A glutamine on a helix of the target sat amid a cluster of binder side chains, some hydrogen-bonded to it and others pressed against it. Beside it lay a patch of leucines and alanines, bordered by a proline and several glutamates. The target was a barstar (barnase inhibitor) domain-containing protein from a Bryobacterales bacterium, possibly only one domain of it, and the binder was a nanobody. All structures and binding effects here were computed rather than measured, and may be mistaken.

Target sequence: MSLSPEQILSRLDDPGTPVVWLDPSLPQELWDELPALAAQLGYHVIDLGRSGPIFDLSSLLQAFGRLLRSSPFFDHSLPSLRDCLLAAEPDTPRGLLILFPEPDPLRQSDEAAFEEFIEVLETVDEIRRREGRPGLKAIVRD

Starting nanobody: QVQLQESGGGLVQAGGSLRLSCAASGSISDISAMGWYRQAPGKQREFVAISLRRFTYYAGSVKGRFTISRDNAKNTVYLQMNSLEPEDTAVYYCNVLIDSKFYWGQGTQVTVSA

Co-folded model of the target and the binder:
């Protein structure tokens, strides 16, 4: 059963849902438009679908190294990624949104890295919101 | 360079209708998204309606009353506002997303009297 476009908005608006898991059977046209939707809603978009293949911790961190070009001290570790995401000050009113449209190579090849990455995202969102800042959202194809 | 020209705002009684227009001109490539936003006095700007190539999205407060549409030949986006309420009083802004860059209109005032 596919989600409607309005159901995506409802999940993004829910502060209890930092990571939004979307069914892979949703139309590809919807996936293709998510970056533009998120930008229009006021998010700073980090699109992992444009970063090259991600299949282990190293490739995940390299993707963020390319996408976080404004942070010259990123040392390509999960703690450094968390710190960069916590320190980020996008000029967008809704904060950060990470798109992960192709998570299966990472999940299947390095499940521990995938789980640790999700935990980082949840932690960053919680800390940012407790500080009165816009949190972090992620949309992951599940 | 891209310029946006908004029109159609004004004063209307509660229950009435208005139609806003926003025409884009200049060096326009393919428009990936068009949107309407509003800002009431003392409040932050909020989205009203967003039109992507295939899908549209509405704020919950306007769903069913407002309709976004577009004329791609004229690079123009419209907002049909029906059943207007005093809470809809705001400056309405359009924007367009072209090649990952936003272009904003100047805003048009909509005032809904009781």
């Amino acid at each position: 059963m596919s989600l409607s476009p309005e159901q995506i908005l409802s999940r993004l608006d829910d502060p209890g849902t930092p990571v939004v898991w979307l069914d892979p059977s949703l139309p590809q046209e919807l996936w293709d438009e998510l970056p533009a939707l998120a930008a229009q809603l006021g998010y700073h978009v980090i699109d992992l679908g444009r970063s090259g293949p991600i299949f282990d911790l190293s490739s995940l961190l390299q993707a963020f190294g390319r996408l976080l070009r404004s942070s010259p001290f990123f040392d390509h570790s999960l703690p450094s990624l968390r710190d960069c995401l916590l320190a980020a000050e996008p000029d967008t009113p809704r904060g950060l949104l990470i798109l992960f449209p192709e998570p299966d190579p990472l999940r299947q090849s390095d499940e521990a890295a995938f789980e640790e990455f999700i935990e980082v995202l949840e932690t960053v969102d919680e800390i940012r919101r407790r500080e009165g800042r816009p949190g972090l959202k992620a949309i992951v194809r599940d | 360079q891209v310029q946006l020209q908004e029109s159609g705002g004004g004063l209307v009684q509660a229950g009435g209708s208005l139609r806003l227009s926003c025409a884009a001109s200049g060096s326009i490539s393919d428009i990936s998204a068009m949107g309407w936003y509003r800002q009431a006095p003392g409040k932050q700007r909020e989205f009203v309606a967003i039109s992507l190539r295939r899908f549209t999205y509405y704020a919950g407060s306007v769903k069913g009353r407002f309709t976004i549409s577009r004329d791609n030949a004229k690079n123009t986006v419209y907002l049909q506002m029906n059943s207007l309420e005093p809470e809809d009083t705001a400056v309405y802004y359009c924007n367009v997303l072209i090649d990952s860059k936003f272009y904003w209109g100047q805003g048009t005032q909509v005032t809904v009297s009781a």

Numbering ran sequentially along each chain, without an antibody scheme. In the starting model, the binder's Tyr37 and Asn95 hydrogen-bonded to that glutamine, Gln40. Framework residue Phe47 rested on the target's Leu9 and Leu41, while CDR2 reached across to its Glu29 and Glu33. Each trial mutated the best design so far, called the parent, and was compared with it.

## Trial 1: F55W

Phe55 in the binder's CDR2, which lay against the target's Glu29 and Leu30, became tryptophan. The variant was predicted to bind much more weakly. It could not be placed reliably on the target, so its contacts were unknown. The larger indole may not have fitted the space that held a phenyl ring.

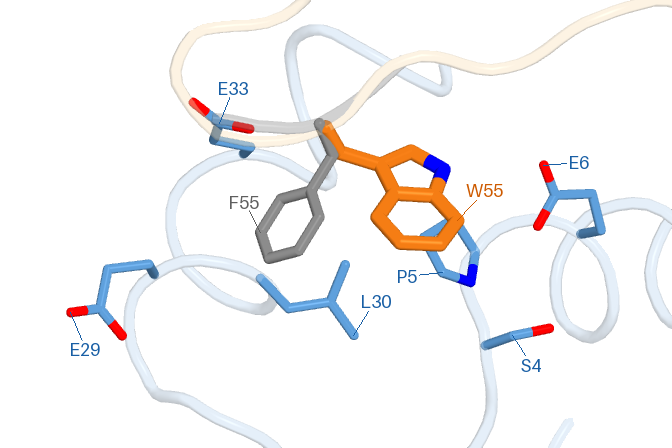
F55W near target Glu29, Leu30 and Glu33, with the old side chain in gray, the new one in orange and target residues in blue. Each close-up shows one of several predicted models, with close polar atoms joined by dashes; the text counts only contacts that most of the models share.

## Trial 2: N95W

Tryptophan replaced Asn95, the CDR3 residue hydrogen-bonded to the target's Gln40. The modelled interface deteriorated sharply, leaving no dependable binding geometry. The mutation probably both removed a well-placed amide and crowded the glutamine with a bulky ring.

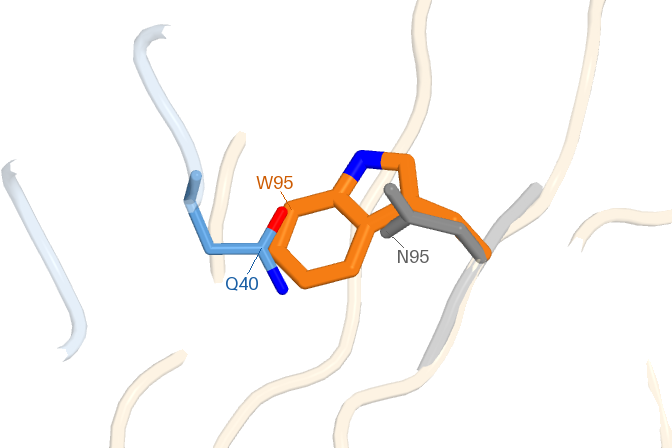
N95W beside target Gln40.

## Trial 3: L52E/R53P

This pair altered binder Leu52, which touched the target's Glu33, Ala36 and Leu37, and Arg53, which had a backbone hydrogen bond to Glu33. A far weaker binder was expected, and no clear docking emerged. Glutamate would have brought negative charge to a partly nonpolar surface beside another glutamate, while proline restricts the backbone and lacks an amide hydrogen to donate. Either could have been responsible.

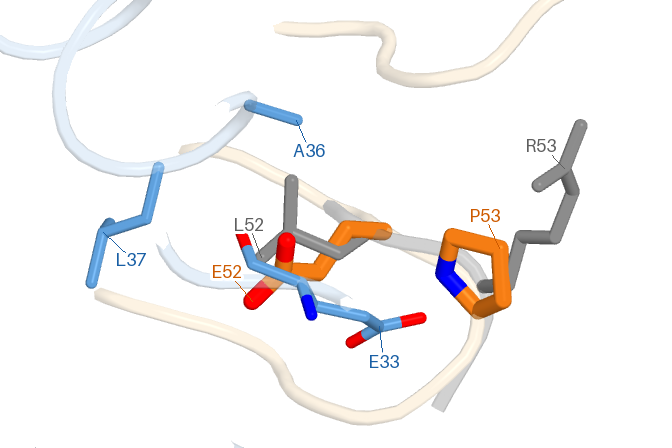
L52E/R53P with target Glu33, Ala36 and Leu37.

## Trial 4: I50H/F102T

Both mutated residues flanked the target's Gln40, with Ile50 of CDR2 also meeting Leu41 and Phe102 of CDR3 also meeting Ala39. With histidine and threonine in their places, the nanobody was predicted to bind far more weakly. Its position became uncertain. Loss of nonpolar cover around the glutamine was a plausible cause, though the two effects could not be separated.

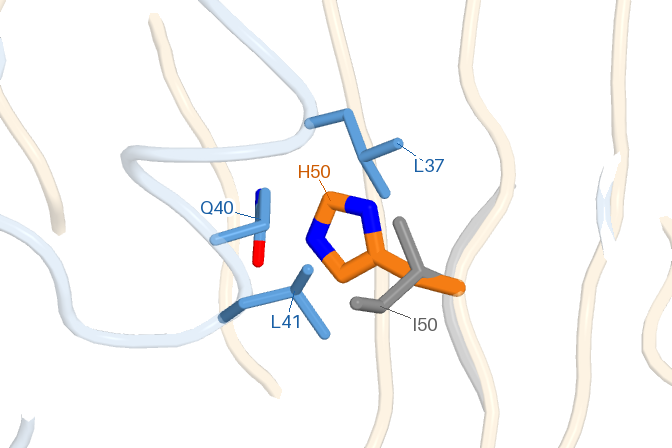
I50H among target Leu37, Gln40 and Leu41.

## Trial 5: L52Y

Here binder Leu52 was mutated alone, putting tyrosine where it had met the target's Glu33, Ala36 and Leu37. The modelled interface deteriorated severely, and no new contacts could be trusted. A long, rigid ring with a hydroxyl likely fitted this helix face less well than a compact aliphatic side chain.

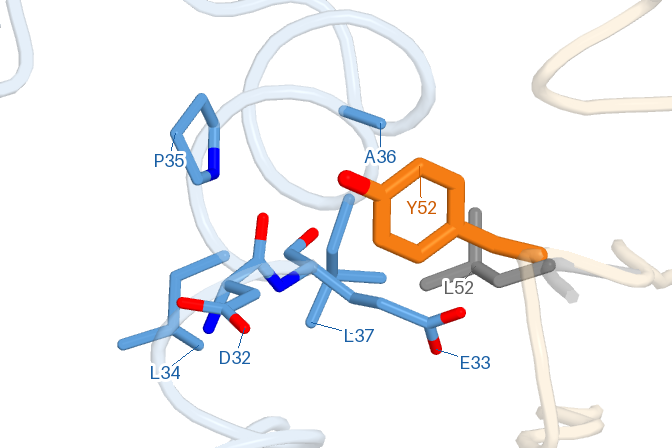
L52Y along the target stretch from Asp32 to Leu37.

## Trial 6: G35Y/N95D

Binder Gly35, which only grazed the target's Gln40, became tyrosine, and Asn95, a hydrogen-bond partner of that glutamine, became aspartate. The result was expected to be a much weaker binder, and it had no settled orientation. Tyrosine may have needed room that only glycine had left free. Aspartate kept the size of asparagine but exchanged its donor group for a charge, which may also have been costly.

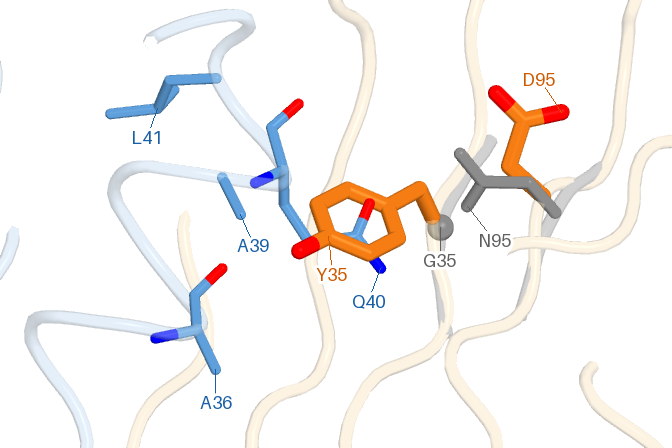
G35Y/N95D near target Ala36, Ala39, Gln40 and Leu41.

## Trial 7: A33L/F102Y

These mutations enlarged binder Ala33, which sat against the target's Gln40, and added a hydroxyl to Phe102, next to target Ala39 and Gln40. A large deterioration of the modelled interface followed, with no reliable arrangement of the complex. Added bulk near the glutamine was a possible explanation, but it could not be assigned to either position.

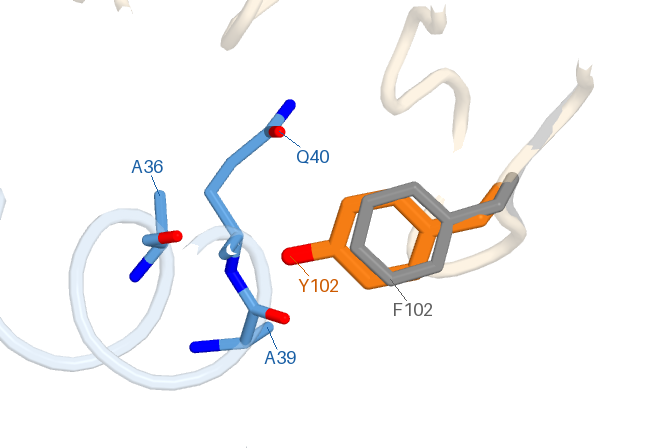
F102Y with target Ala36, Ala39 and Gln40.

## Trial 8: A33P/F55W

Proline replaced binder Ala33 beside the target's Gln40, and tryptophan again replaced Phe55 over its Glu29 and Leu30. This variant was predicted to bind much more weakly, and its contacts were unresolved. F55W had caused a large loss by itself, so the trial said little about proline except that it did not rescue the tryptophan.

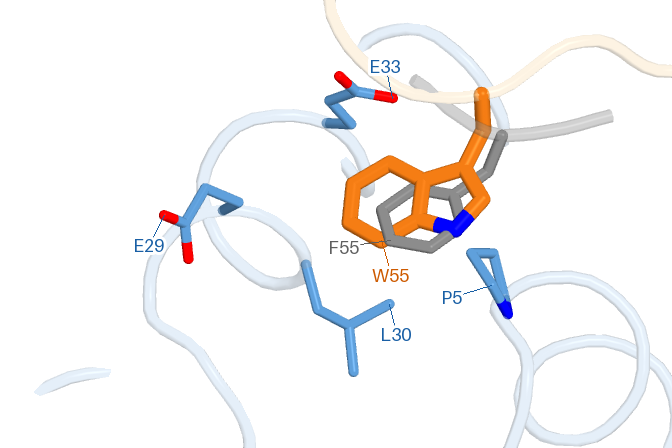
F55W with target Pro5, Glu29, Leu30 and Glu33.

## Trial 9: M34Y

Met34 in CDR1, in only marginal contact with the target's Gln40, became tyrosine. The modelled interface improved greatly, and this variant became the parent. Tyr34 touched the glutamine just as faintly, so the contacts did not explain the gain. This position usually points into the nanobody's core, and the ring may have adjusted or steadied neighbours that faced the target.

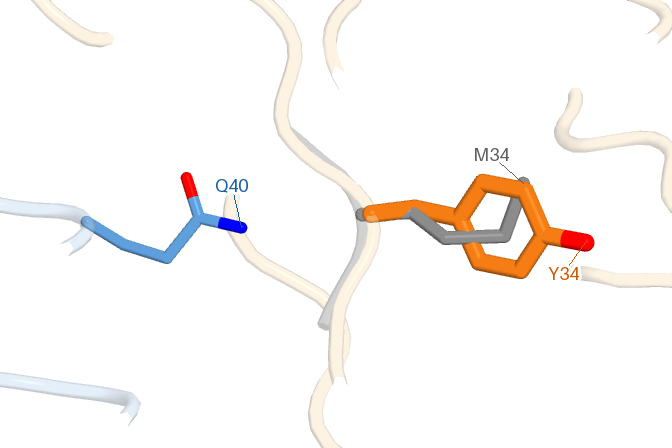
M34Y and target Gln40.

## Trial 10: F102L

In the parent carrying M34Y, leucine replaced Phe102, whose ring lay on the target's Ala39 and Gln40. The variant was predicted to bind about as tightly as before, and the parent was kept. Leu102 scarcely reached those residues, while binder Leu97 gained contact with Ala39. The ring therefore seemed dispensable, perhaps because Leu97 took over some of its role.

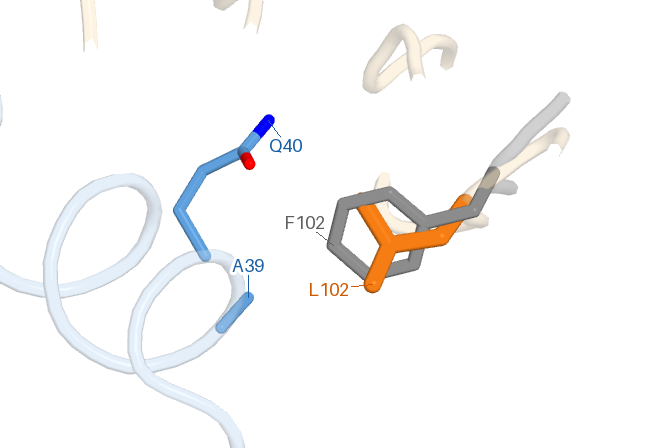
F102L beside target Ala39 and Gln40.

## Trial 11: R53K/F102L

The same replacement of Phe102, over the target's Ala39 and Gln40, was combined with lysine for binder Arg53, which had a backbone hydrogen bond to target Glu33. This design was expected to be a stronger binder, and both mutations joined M34Y in the parent.

Lys53 kept the backbone bond, and the changes around Leu102 and Leu97 recurred. Since F102L alone had been neutral, the gain pointed to R53K, at least alongside Leu102. Lysine preserved a positive charge near an acidic surface, but no contact showed why it outdid arginine.

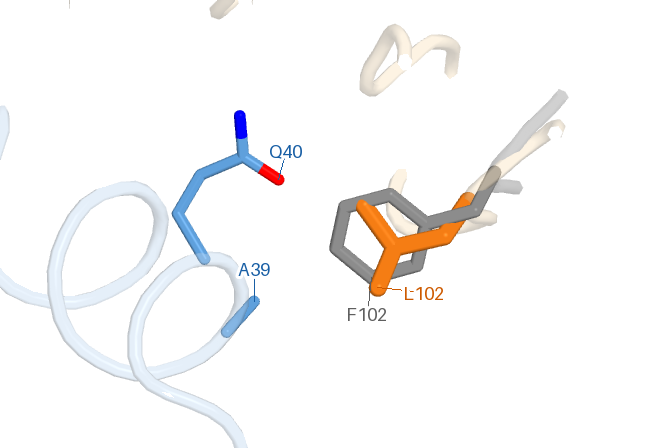
F102L, from the R53K/F102L pair, with target Ala39 and Gln40.

## Trial 12: Y57V

Tyr57 of CDR2, which spanned the target's Pro5, Leu9 and Leu37, was shortened to valine. The nanobody was predicted to bind more tightly, and Y57V was carried forward.

Val57 lay against target Pro5 and Glu6, and neighbouring binder Tyr58 gained a backbone hydrogen bond to Glu6. Elsewhere on the binder, Arg54 lost its packing against Glu33, Phe55 lost a backbone hydrogen bond to that residue, and Lys63 no longer packed against Glu6. The smaller side chain, well suited to a beta strand, may have let this segment approach the target's first helix, outweighing those losses.

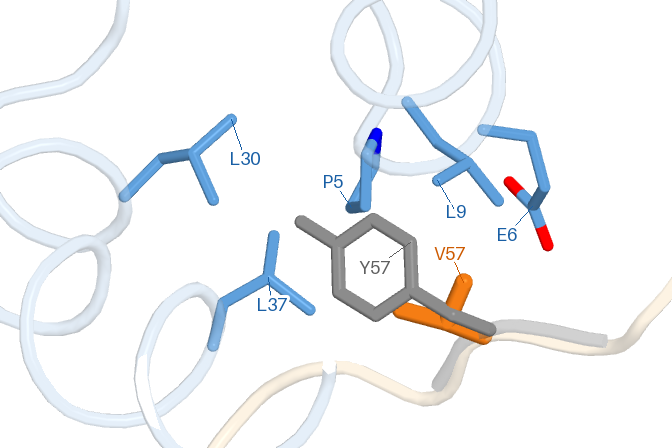
Y57V among target Pro5, Glu6, Leu9, Leu30 and Leu37.

## Trial 13: G35D/F55A

Aspartate replaced binder Gly35 at the fringe of the target's Gln40, and alanine replaced Phe55, which by now touched target Pro5 as well as Glu29 and Leu30. The modelled interface deteriorated greatly, and the nanobody found no well-defined position. Burying a charge near the glutamine or stripping away the ring's nonpolar surface could each have accounted for this.

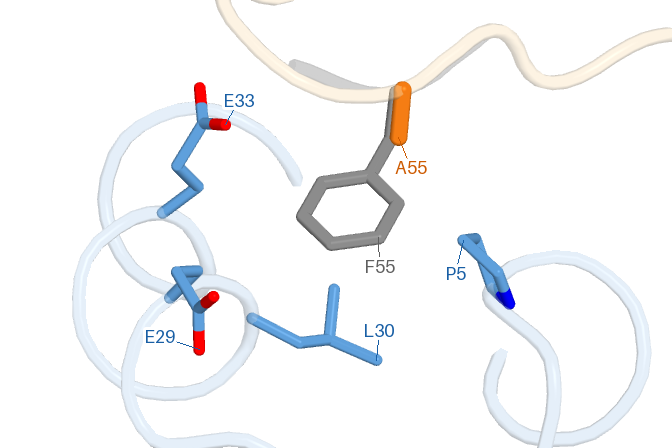
F55A with target Pro5, Glu29, Leu30 and Glu33.

## Trial 14: F55K/S100D

Binder Phe55, resting on the target's Pro5, Glu29 and Leu30, became lysine, while Ser100 of CDR3, which had no consistent target contact, became aspartate. The prediction was for a far weaker binder, with no trustworthy placement. Nearby glutamates might have attracted lysine, but a flexible charged chain probably covered proline and leucine poorly. An indirect effect of S100D could not be excluded.

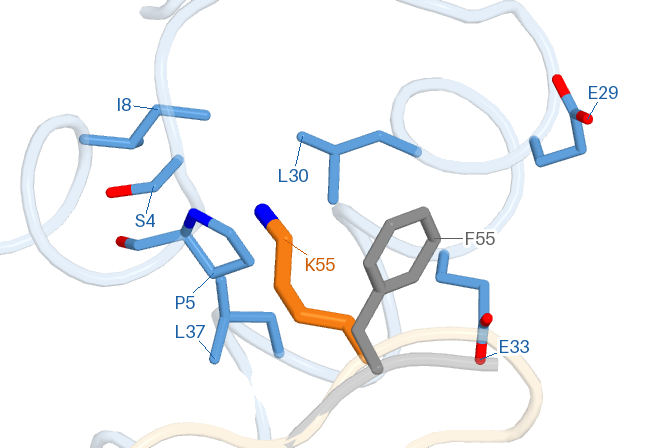
F55K near target Pro5, Glu29, Leu30 and Glu33.

## Trial 15: A33L/L52R

Leucine replaced binder Ala33 against the target's Gln40, and arginine replaced Leu52 against its Glu33, Ala36 and Leu37. The variant was predicted to bind far more weakly, so the parent stood. The complex was too uncertain to show new contacts. Arginine may have suited the nonpolar helix face as poorly as other replacements of Leu52, although A33L had also appeared in an earlier large loss.

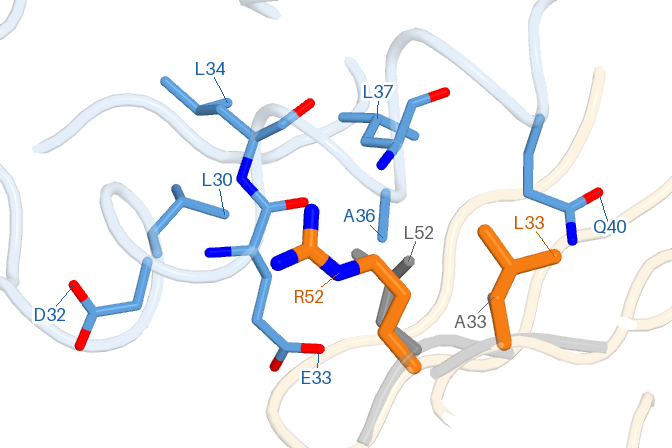
A33L/L52R with target Glu33, Ala36, Leu37 and Gln40.

## The resulting design and the target's preferences

The best design came from trial 12 and carried M34Y/R53K/Y57V/F102L. It was predicted to bind far more tightly than the starting nanobody, and its interface was modelled with confidence.

Final nanobody: QVQLQESGGGLVQAGGSLRLSCAASGSISDISAYGWYRQAPGKQREFVAISLKRFTVYAGSVKGRFTISRDNAKNTVYLQMNSLEPEDTAVYYCNVLIDSKLYWGQGTQVTVSA

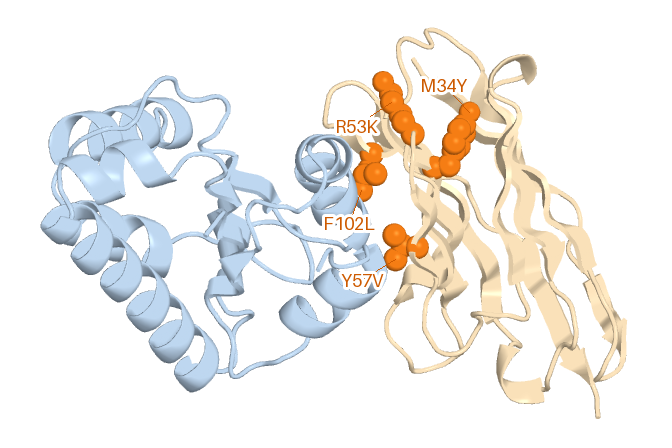
The whole final complex, with the target in pale blue, the binder in pale orange and side chains that differ from the start as orange spheres.

The predictions favored a close, uncharged enclosure for the target's Gln40, with hydrogen bonds from binder Tyr37 and Asn95, small residues at 33 and 35, and aliphatic Ile50. Binder Phe47, Leu52, Phe55 and Leu97 covered the adjoining leucines and alanines. Single mutations supported keeping Leu52, Phe55 and Asn95. The evidence for Ala33, Gly35 and Ile50 came only from pairs, and Tyr37, Phe47 and Leu97 were never varied.

At the acidic border, the favored design had backbone hydrogen bonds from Lys53 and Arg54 to target Glu33 and from Tyr58 to target Glu6, which also formed a salt bridge with binder Lys63. The predictions preferred tyrosine at 34, lysine at 53 and a compact valine at 57, and accepted phenylalanine or leucine at 102. They disfavored bulkier aromatic residues at 52, 55 and 95 and, on the less certain evidence of paired mutations, charges at those positions or added bulk around the target's Gln40.